Side-chain swaps in a nanobody against a Kosakonia DUF3085 protein

The target was a DUF3085 domain-containing protein from Kosakonia, with this sequence: MFGKKTFTAVCVKRLNEDEVLTLGVGDDAHDPQHFFIIGRFDEDDLAIDECIGFQSDDTAYELAAAIEAVTLSVDTLTIRLNEAAAHQAGYREYCAKISAVQNSGELKTALLELFAGSKVRLQL

The binder, a nanobody, started from this sequence: QLQLVESGGGLVQAGGSMRLSCAASRNLRFYDRGWHRQAPGKQRELVAKIGSKSTEYADSVKGRFTISRDNTKNTVYLQMNSLKVEDTAVYYCAAELPVFGLRYWGQGTQVTVSS

Backbone model:
């Protein structure tokens, strides 16, 4: 069974560009070695969760409808992938340590926006 | 790994048309896709870019070139009409995810416009 990948984040980036919402969490602001990115672009004929994609340094591309649960605590952000996405990524969970991130306070609002109407379990 | 594969280049007479294709190995719906070109002795320049709902063109190609995408085939196209000798270059497709400045390039395809 797939395990958990843990890394120390130094940045959280949030973009809303061309109606695409993205949240990036990484260990460097410009050339991260470990990161994940969650994106959302609503399309009229897609279920909400299919409009949400996950990408990391372990994937070369985004995986649609990949996220099963998100847990945000004071010092970590954990993304739990469903089984199919975990097979592609090689990990069931991505855990970012966020205690050093200056703008980590933006995460709750960003995650609520990204997952609005989604079936993903949020514990924020 | 992400792979971008260009096709459609070659030799064409001035005034003619050509269509370039760039197939991605996976769905890139969150990426901006684009075409850049590099003529001999010049710097690589943006030709056209397509996002989820917007397009952008270099001034030198407006009205002559059209970028489009087909997400069901993970492919972007560059339709080039009214070609000029000045359009001669290697054309590179690109995919960009700006949140970390991640950019991926194809290997390039030569377009030669003869008079």
């Amino acid at each position: 069974m797939f395990g958990k990948k843990t890394f120390t984040a130094v940045c959280v980036k949030r973009l809303n560009e061309d109606e695409v919402l993205t949240l990036g969490v990484g260990d460097d602001a410009h050339d991260p070695q470990h990161f994940f990115i969650i994106g959302r672009f609503d399309e009229d004929d897609l279920a909400i969760d299919e409009c949400i994609g996950f990408q990391s340094d372990d994937t070369a591309y985004e995986l649609a409808a990949a996220i099963e649960a998100v847990t945000l605590s004071v010092d970590t952000l954990t993304i739990r992938l469903n089984e199919a996405a975990a097979h592609q990524a090689g990990y069931r969970e991505y855990c970012a340590k966020i205690s050093a991130v200056q703008n980590s306070g933006e995460l709750k609002t960003a995650l609520l926006e990204l997952f609005a109407g989604s079936k993903v379990r949020l514990q924020l | 790994q992400l792979q971008l594969v260009e096709s459609g280049g070659g030799l064409v007479q001035a005034g003619g048309s050509m269509r370039l294709s760039c197939a991605a190995s996976r769905n890139l719906r969150f990426y901006d896709r684009g075409w850049h070109r590099q003529a001999p002795g010049k710097q690589r320049e943006l030709v056209a870019k397509i996002g989820s709902k917007s397009t952008e063109y270099a001034d030198s190609v407006k009205g002559r070139f059209t970028i489009s995408r087909d997400n069901t085939k993970n492919t972007v196209y560059l339709q080039m009409n009214s070609l000029k000798v000045e359009d001669t270059a290697v054309y590179y497709c690109a995919a960009e995810l700006p949140v970390f400045g991640l950019r991926y390039w194809g290997q390039g395809t030569q377009v030669t416009v003869s008079s």

Every structure and every effect on binding here was a computed prediction, presumably a reasonable guess, and none was measured.

The first round put methionine in place of the binder's Phe30 and tyrosine in place of its Phe100, counting sequentially along each chain. According to the structural model, the pair decreased binding. Phe30, in the CDR1 loop, had rested against the target's Gly39, Arg40, Phe41, Gly53 and Glu62. Phe100, in CDR3, had occupied a largely nonpolar target patch including Val25, Pro32, Phe35 and Ile37. The variant could not be placed reliably on the target, and neither swap could be blamed alone.

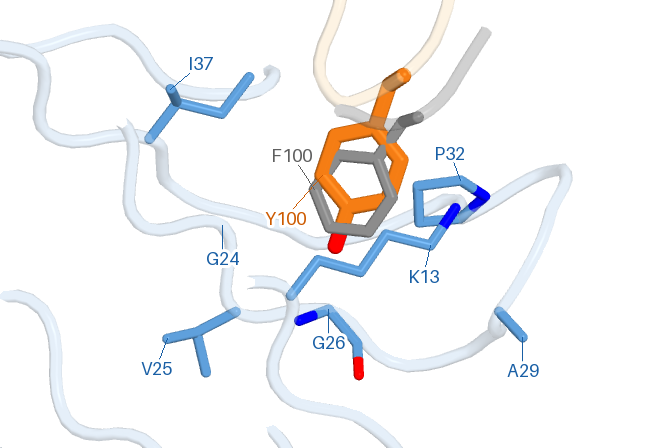
Tyrosine in place of Phe100 near target Lys13, Pro32 and Ile37, with the old side chain gray, the new one orange and target residues blue. These views use one predicted model apiece and draw its polar contacts as dashes; the text counts only contacts that most of the models share.

The second round, again from the starting design, put phenylalanine in place of Arg29 in CDR1. Predicted affinity declined. The arginine had formed a salt bridge with the target's Glu43 and hydrogen bonds to the target backbone at Phe41 and Glu50. A phenyl ring can do neither, which may explain the loss, though the variant's position was too uncertain to read.

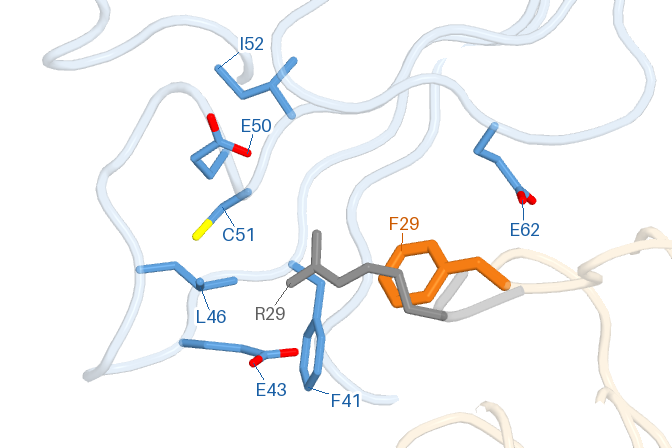
Phenylalanine in place of Arg29, near target Phe41, Glu43 and Glu50.

Next came aspartate in place of Ser52, in CDR2. The binder's modelled hold on the target was weaker. Serine had touched the target's Phe41 and made a backbone hydrogen bond to its Asp18. No dependable arrangement emerged for the variant, so repulsion between the two aspartates remained only a plausible reason.

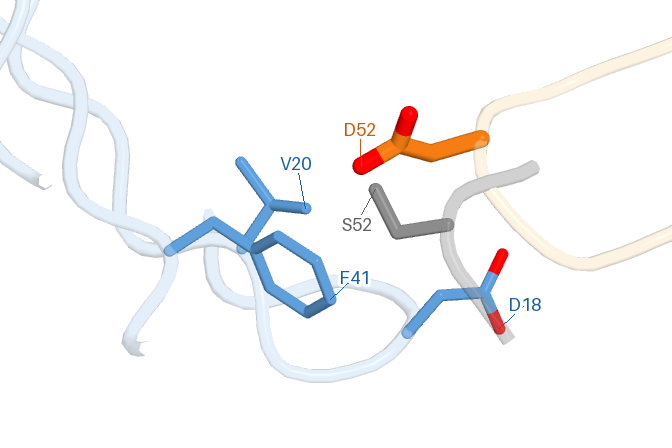
Aspartate in place of Ser52, near target Asp18, Val20 and Phe41.

Round four tried isoleucine in place of Val99, in CDR3. It seemed to leave predicted affinity higher. Valine had lain against the target's Lys13, Leu15 and Ile37. Isoleucine, one carbon larger, kept these, reached the target strand at Thr22, Leu23 and Gly24, and added a backbone hydrogen bond to Lys13, suggesting a snugger fit. The binder's Phe30 also gained a backbone hydrogen bond to target Glu62. This became the best design so far.

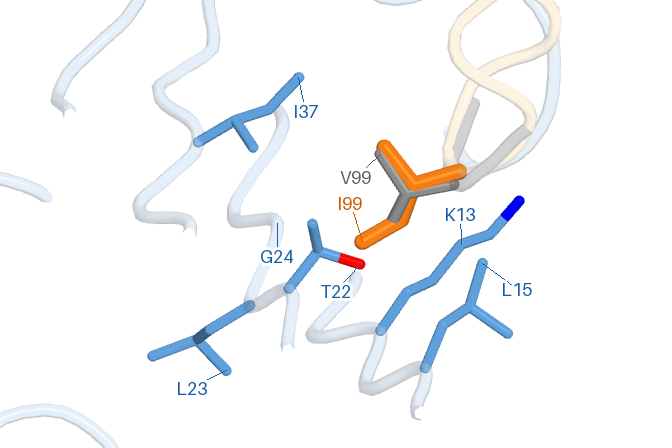
Isoleucine in place of Val99, near target Lys13, Leu15, Thr22 and Ile37.

On that design, round five put isoleucine in place of Ser52. Affinity was estimated to be lower than that of the best design so far. Isoleucine leaned on the target's Val20 and Phe41, but binder positions 52, 53 and 54 all lost their backbone hydrogen bonds to target Asp18. The branched side chain probably displaced the loop, at a cost that a new salt bridge from binder Lys53 to target Glu19 did not repay.

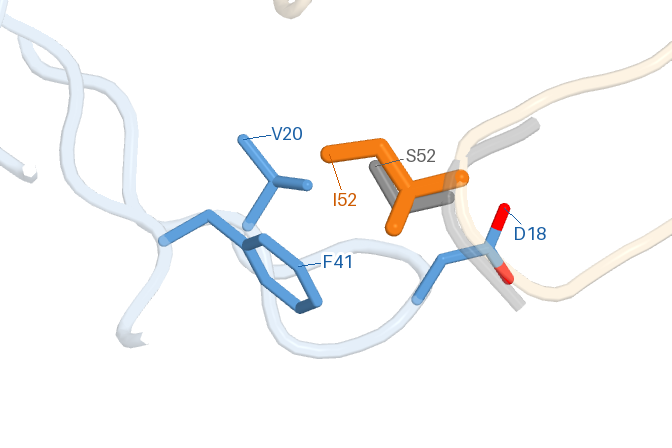
Isoleucine in place of Ser52, near target Asp18, Val20 and Phe41.

Round six combined asparagine in place of Leu28, in CDR1, with lysine in place of Ser54, in CDR2. In the structural model, binding decreased. Leucine had only grazed the target, whereas asparagine hydrogen-bonded to its Gln55. Lysine kept the backbone bond to target Asp18 but lost the bond made by the serine hydroxyl. Meanwhile the binder's Arg29 moved its salt bridge from target Glu43 to Glu62. Either swap could have been responsible.

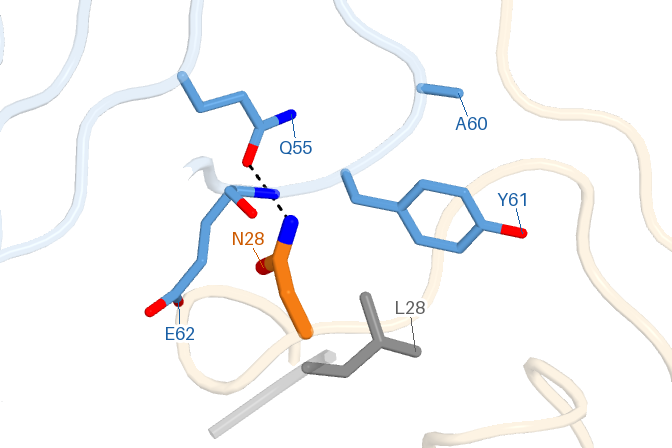
Asparagine in place of Leu28, near target Gln55, Tyr61 and Glu62.

Round seven put leucine in place of Phe100. The affinity prediction was a decline from the best design so far. Leucine still met the target's Phe35 and Ile37, but no longer reached Lys13, Gly24, Val25 or Pro32. Being nonpolar was apparently not enough, and this patch seemed to need the breadth of the ring.

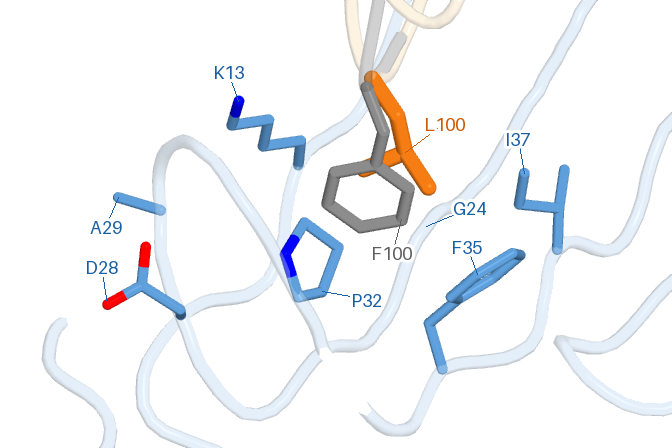
Leucine in place of Phe100, near target Pro32, Phe35 and Ile37.

Round eight brought leucine in place of Phe30 and tyrosine in place of Ser52. The binder's predicted hold was far stronger. Leucine kept most of the phenylalanine's contacts, including the backbone hydrogen bond to target Glu62. Tyrosine preserved the backbone bond to target Asp18, lay against Glu19, Val20 and Phe41, and hydrogen-bonded to the target backbone at Asp42. The gain came even though binder Arg29 lost its bonds to target Phe41 and Glu43. The credit could not be divided, and both swaps were carried forward.

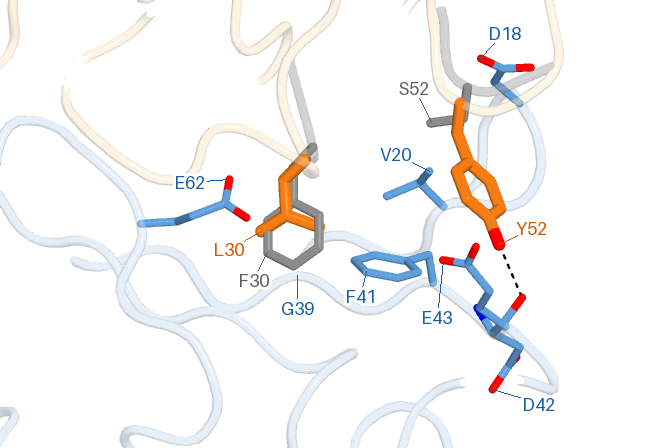
Leucine in place of Phe30 and tyrosine in place of Ser52, near target Asp18, Phe41, Asp42 and Glu62.

Round nine put glycine in place of the new Tyr52. This appeared to leave computed affinity higher still. Glycine gave up the ring's contacts and kept only the backbone bond to target Asp18. But binder Arg29 regained its bonds to target Phe41 and Glu43 and now touched Leu46 as well. Perhaps removing the ring let the arginine settle back. The design with Leu30, Gly52 and Ile99 became the best design so far.

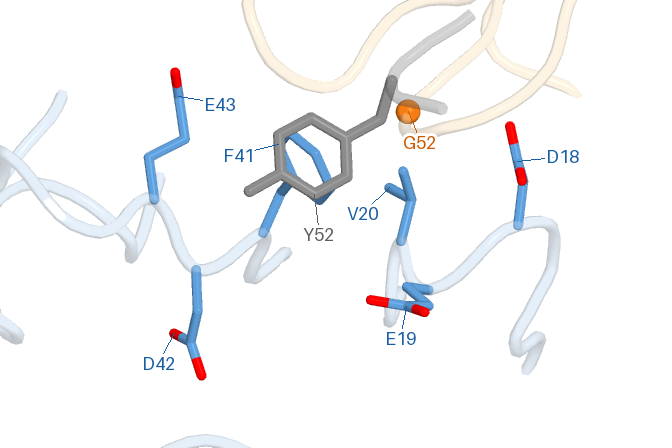
Glycine in place of Tyr52, near target Asp18, Phe41 and Glu43.

Round ten tried lysine in place of Gly101, in CDR3. Estimated affinity was close to that of the best design so far. Glycine had made no lasting contact, and lysine merely brushed the target's His30, so there was presumably little to gain or lose. Glycine stayed.

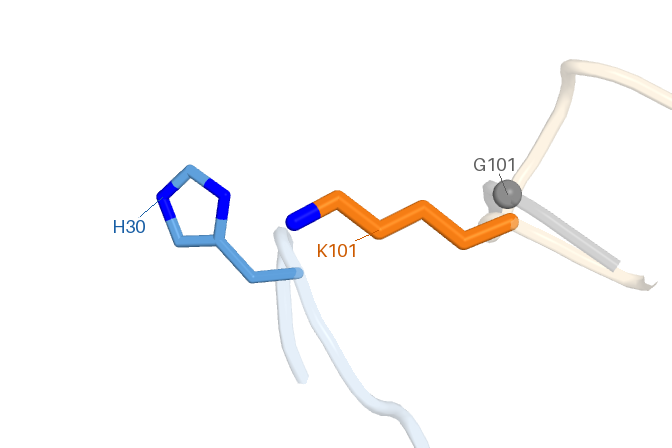
Lysine in place of Gly101, near target His30.

Then came tryptophan in place of Ile99. According to the model, it greatly decreased binding. Tryptophan made a backbone hydrogen bond to target Lys13 but lost the isoleucine's contacts with Leu23 and Ile37. Over in CDR1, binder Leu30 came away from target Val20 and Phe41. The bulky ring probably fitted poorly enough to disturb a second loop.

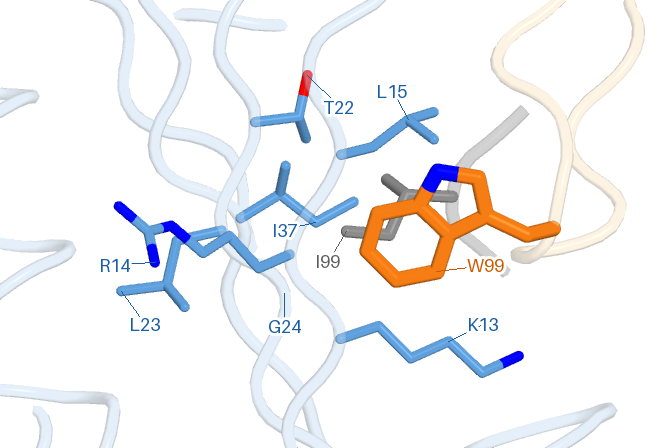
Tryptophan in place of Ile99, near target Lys13, Leu23 and Ile37.

Round twelve put methionine in place of Arg29. The prediction for affinity was a steep decline. Methionine kept a backbone hydrogen bond to target Glu62 and settled against the target's Cys51 and Ile52, but the salt bridge to Glu43 and the bond to the Phe41 backbone were gone. A long, flexible chain without the charged tip seemed a poor substitute.

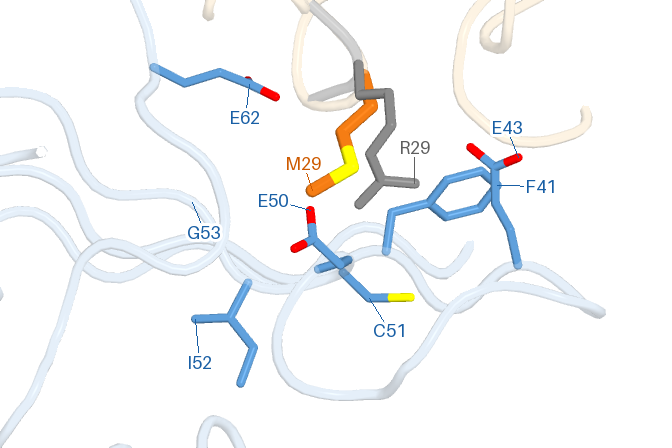
Methionine in place of Arg29, near target Glu43, Cys51, Ile52 and Glu62.

Round thirteen put proline in place of Leu102, in CDR3. In this variant, the modelled hold was much weaker. Leucine had sat against the target's Phe35, while proline only skimmed its Gln55. Binder Ile99 also lost touch with target Leu23 and Gly24. Proline restricts the backbone, so it may have reshaped the loop as well as removing a nonpolar contact.

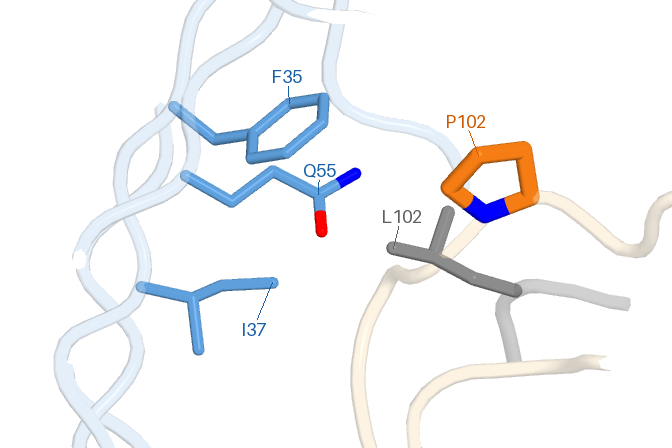
Proline in place of Leu102, near target Phe35, Ile37 and Gln55.

Round fourteen put valine back in place of Ile99. That seemed to leave predicted affinity about where it was. Valine retained target Lys13, Leu15, Thr22 and Ile37 but lost Leu23 and Gly24, while binder Leu30 picked up target Gly53. Isoleucine's earlier advantage thus appeared to depend on the rest of the binder, for reasons the contacts did not make clear. Isoleucine was kept.

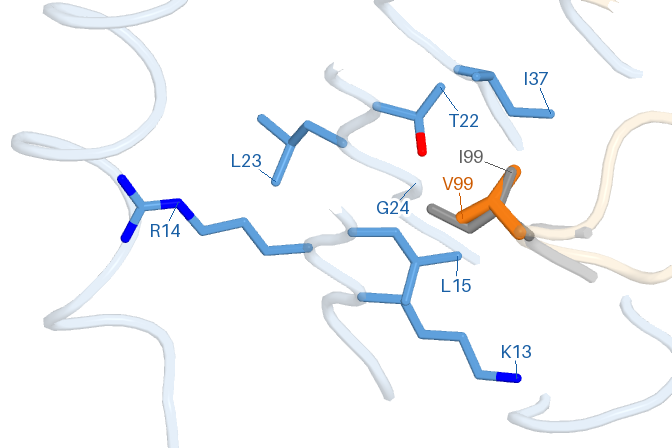
Valine in place of Ile99, near target Lys13, Leu15, Thr22 and Ile37.

Round fifteen paired methionine in place of Arg26, in CDR1, with arginine in place of Ser54. Affinity was estimated to be below that of the best design so far. Methionine rested on target Tyr61, as Arg26 had. The new Arg54 touched target Asp18 without the serine's hydrogen bonds, and binder Gly52 lost its bond to Asp18 too. That pointed toward position 54, although neither swap was tested alone.

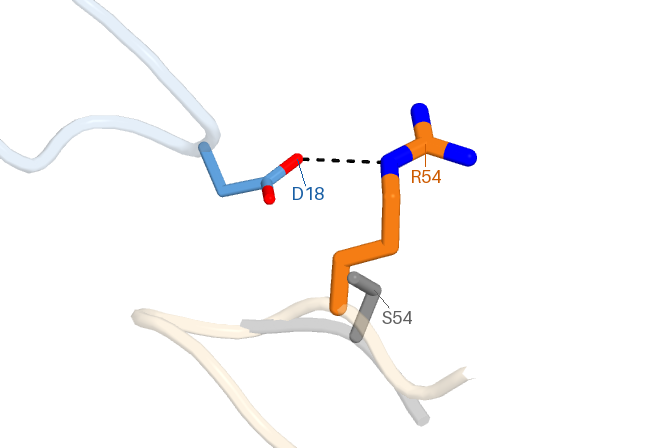
Arginine in place of Ser54, near target Asp18.

Round sixteen put aspartate in place of Arg29. The structural model had binding decrease sharply. The arginine's salt bridge and hydrogen bonds vanished, and a negative charge now sat close to the target's Glu43 and Glu62. Attraction had most likely turned into repulsion.

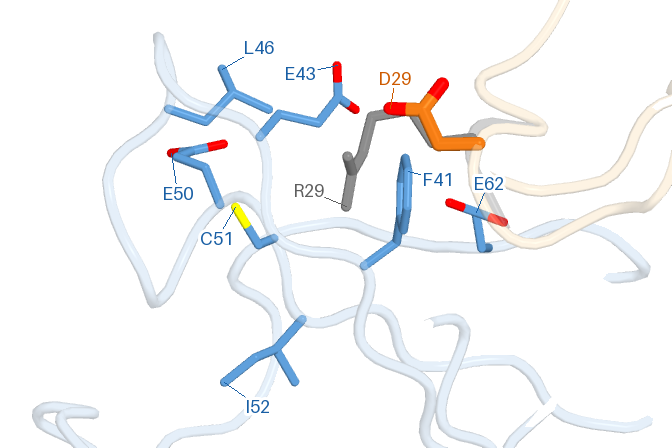
Aspartate in place of Arg29, near target Phe41, Glu43 and Glu62.

Round seventeen tried glutamate in place of Phe100. Computed affinity showed a large decline from the best design so far. Glutamate formed a salt bridge with target Lys13 and still touched Ile37, but left the target's Cys11, Gly24, Val25, Pro32 and Phe35. The charge pair apparently could not make up for so much lost packing.

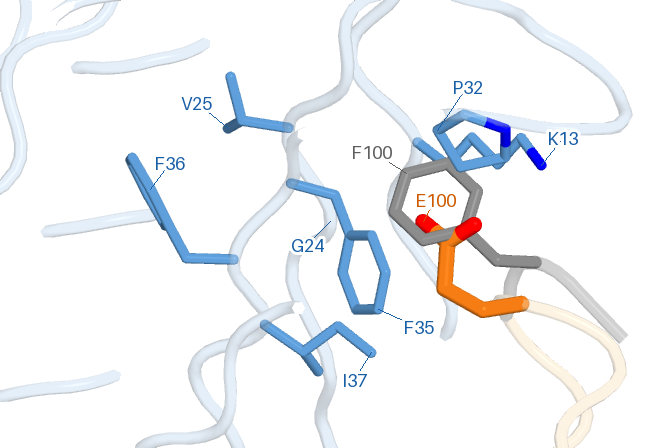
Glutamate in place of Phe100, near target Lys13, Phe35 and Ile37.

Round eighteen combined two CDR3 swaps, leucine in place of Pro98 and glutamine in place of Phe100. The binder's predicted hold was far weaker. Proline had scarcely met the target, whereas leucine pressed on its Glu17. Glutamine kept only target Pro32, Phe35 and Ile37 from the ring's patch. The loss fitted the other swaps at position 100, but removing the proline may also have contributed.

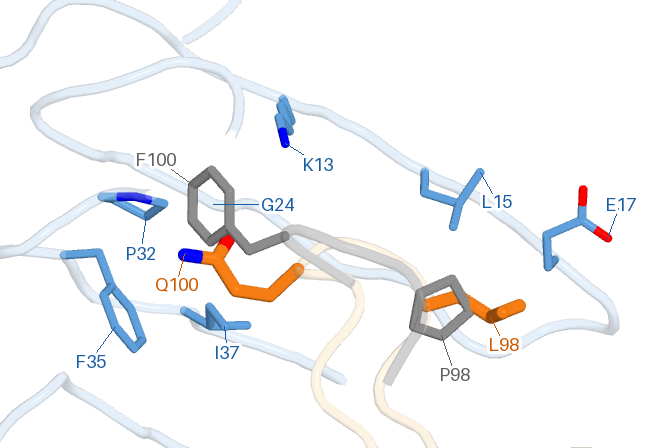
Leucine in place of Pro98 and glutamine in place of Phe100, near target Glu17, Pro32, Phe35 and Ile37.

The best design overall was therefore the one from round nine, with leucine in place of Phe30, glycine in place of Ser52 and isoleucine in place of Val99. It was predicted to bind far better than the starting design, and its interface was modelled with confidence.

Its sequence was: QLQLVESGGGLVQAGGSMRLSCAASRNLRLYDRGWHRQAPGKQRELVAKIGGKSTEYADSVKGRFTISRDNTKNTVYLQMNSLKVEDTAVYYCAAELPIFGLRYWGQGTQVTVSS

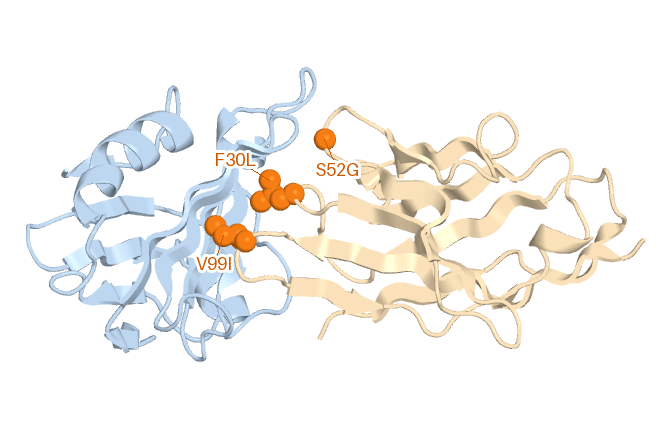
The whole final complex, with the target pale blue, the binder pale orange and side chains that differ from the start as orange spheres.

So what did this target want from a binder? In CDR3, the predictions favored nonpolar side chains of fitting size on the strands around target Phe35 and Ile37. That meant isoleucine or valine at binder position 99, phenylalanine at 100 and leucine at 102, while 101 tolerated either glycine or lysine. In CDR1, they favored arginine at 29, facing the target's acidic Glu43 and Glu62, and a nonpolar residue at 30 beside target Phe41, though leucine's own contribution there was never isolated. In CDR2, they favored keeping the backbone of positions 52 to 54 bonded to target Asp18, with glycine at 52 and serine at 54 in the best design.

The predictions went against tryptophan at 99, smaller or polar residues at 100, proline at 102, uncharged or acidic residues at 29, and aspartate or isoleucine at 52. Long basic side chains at 54 also looked unfavorable, though they were only tried alongside other swaps. Above all, the predictions favored judging a side chain by the whole interface, since a new contact in one place often came with lost contacts in another.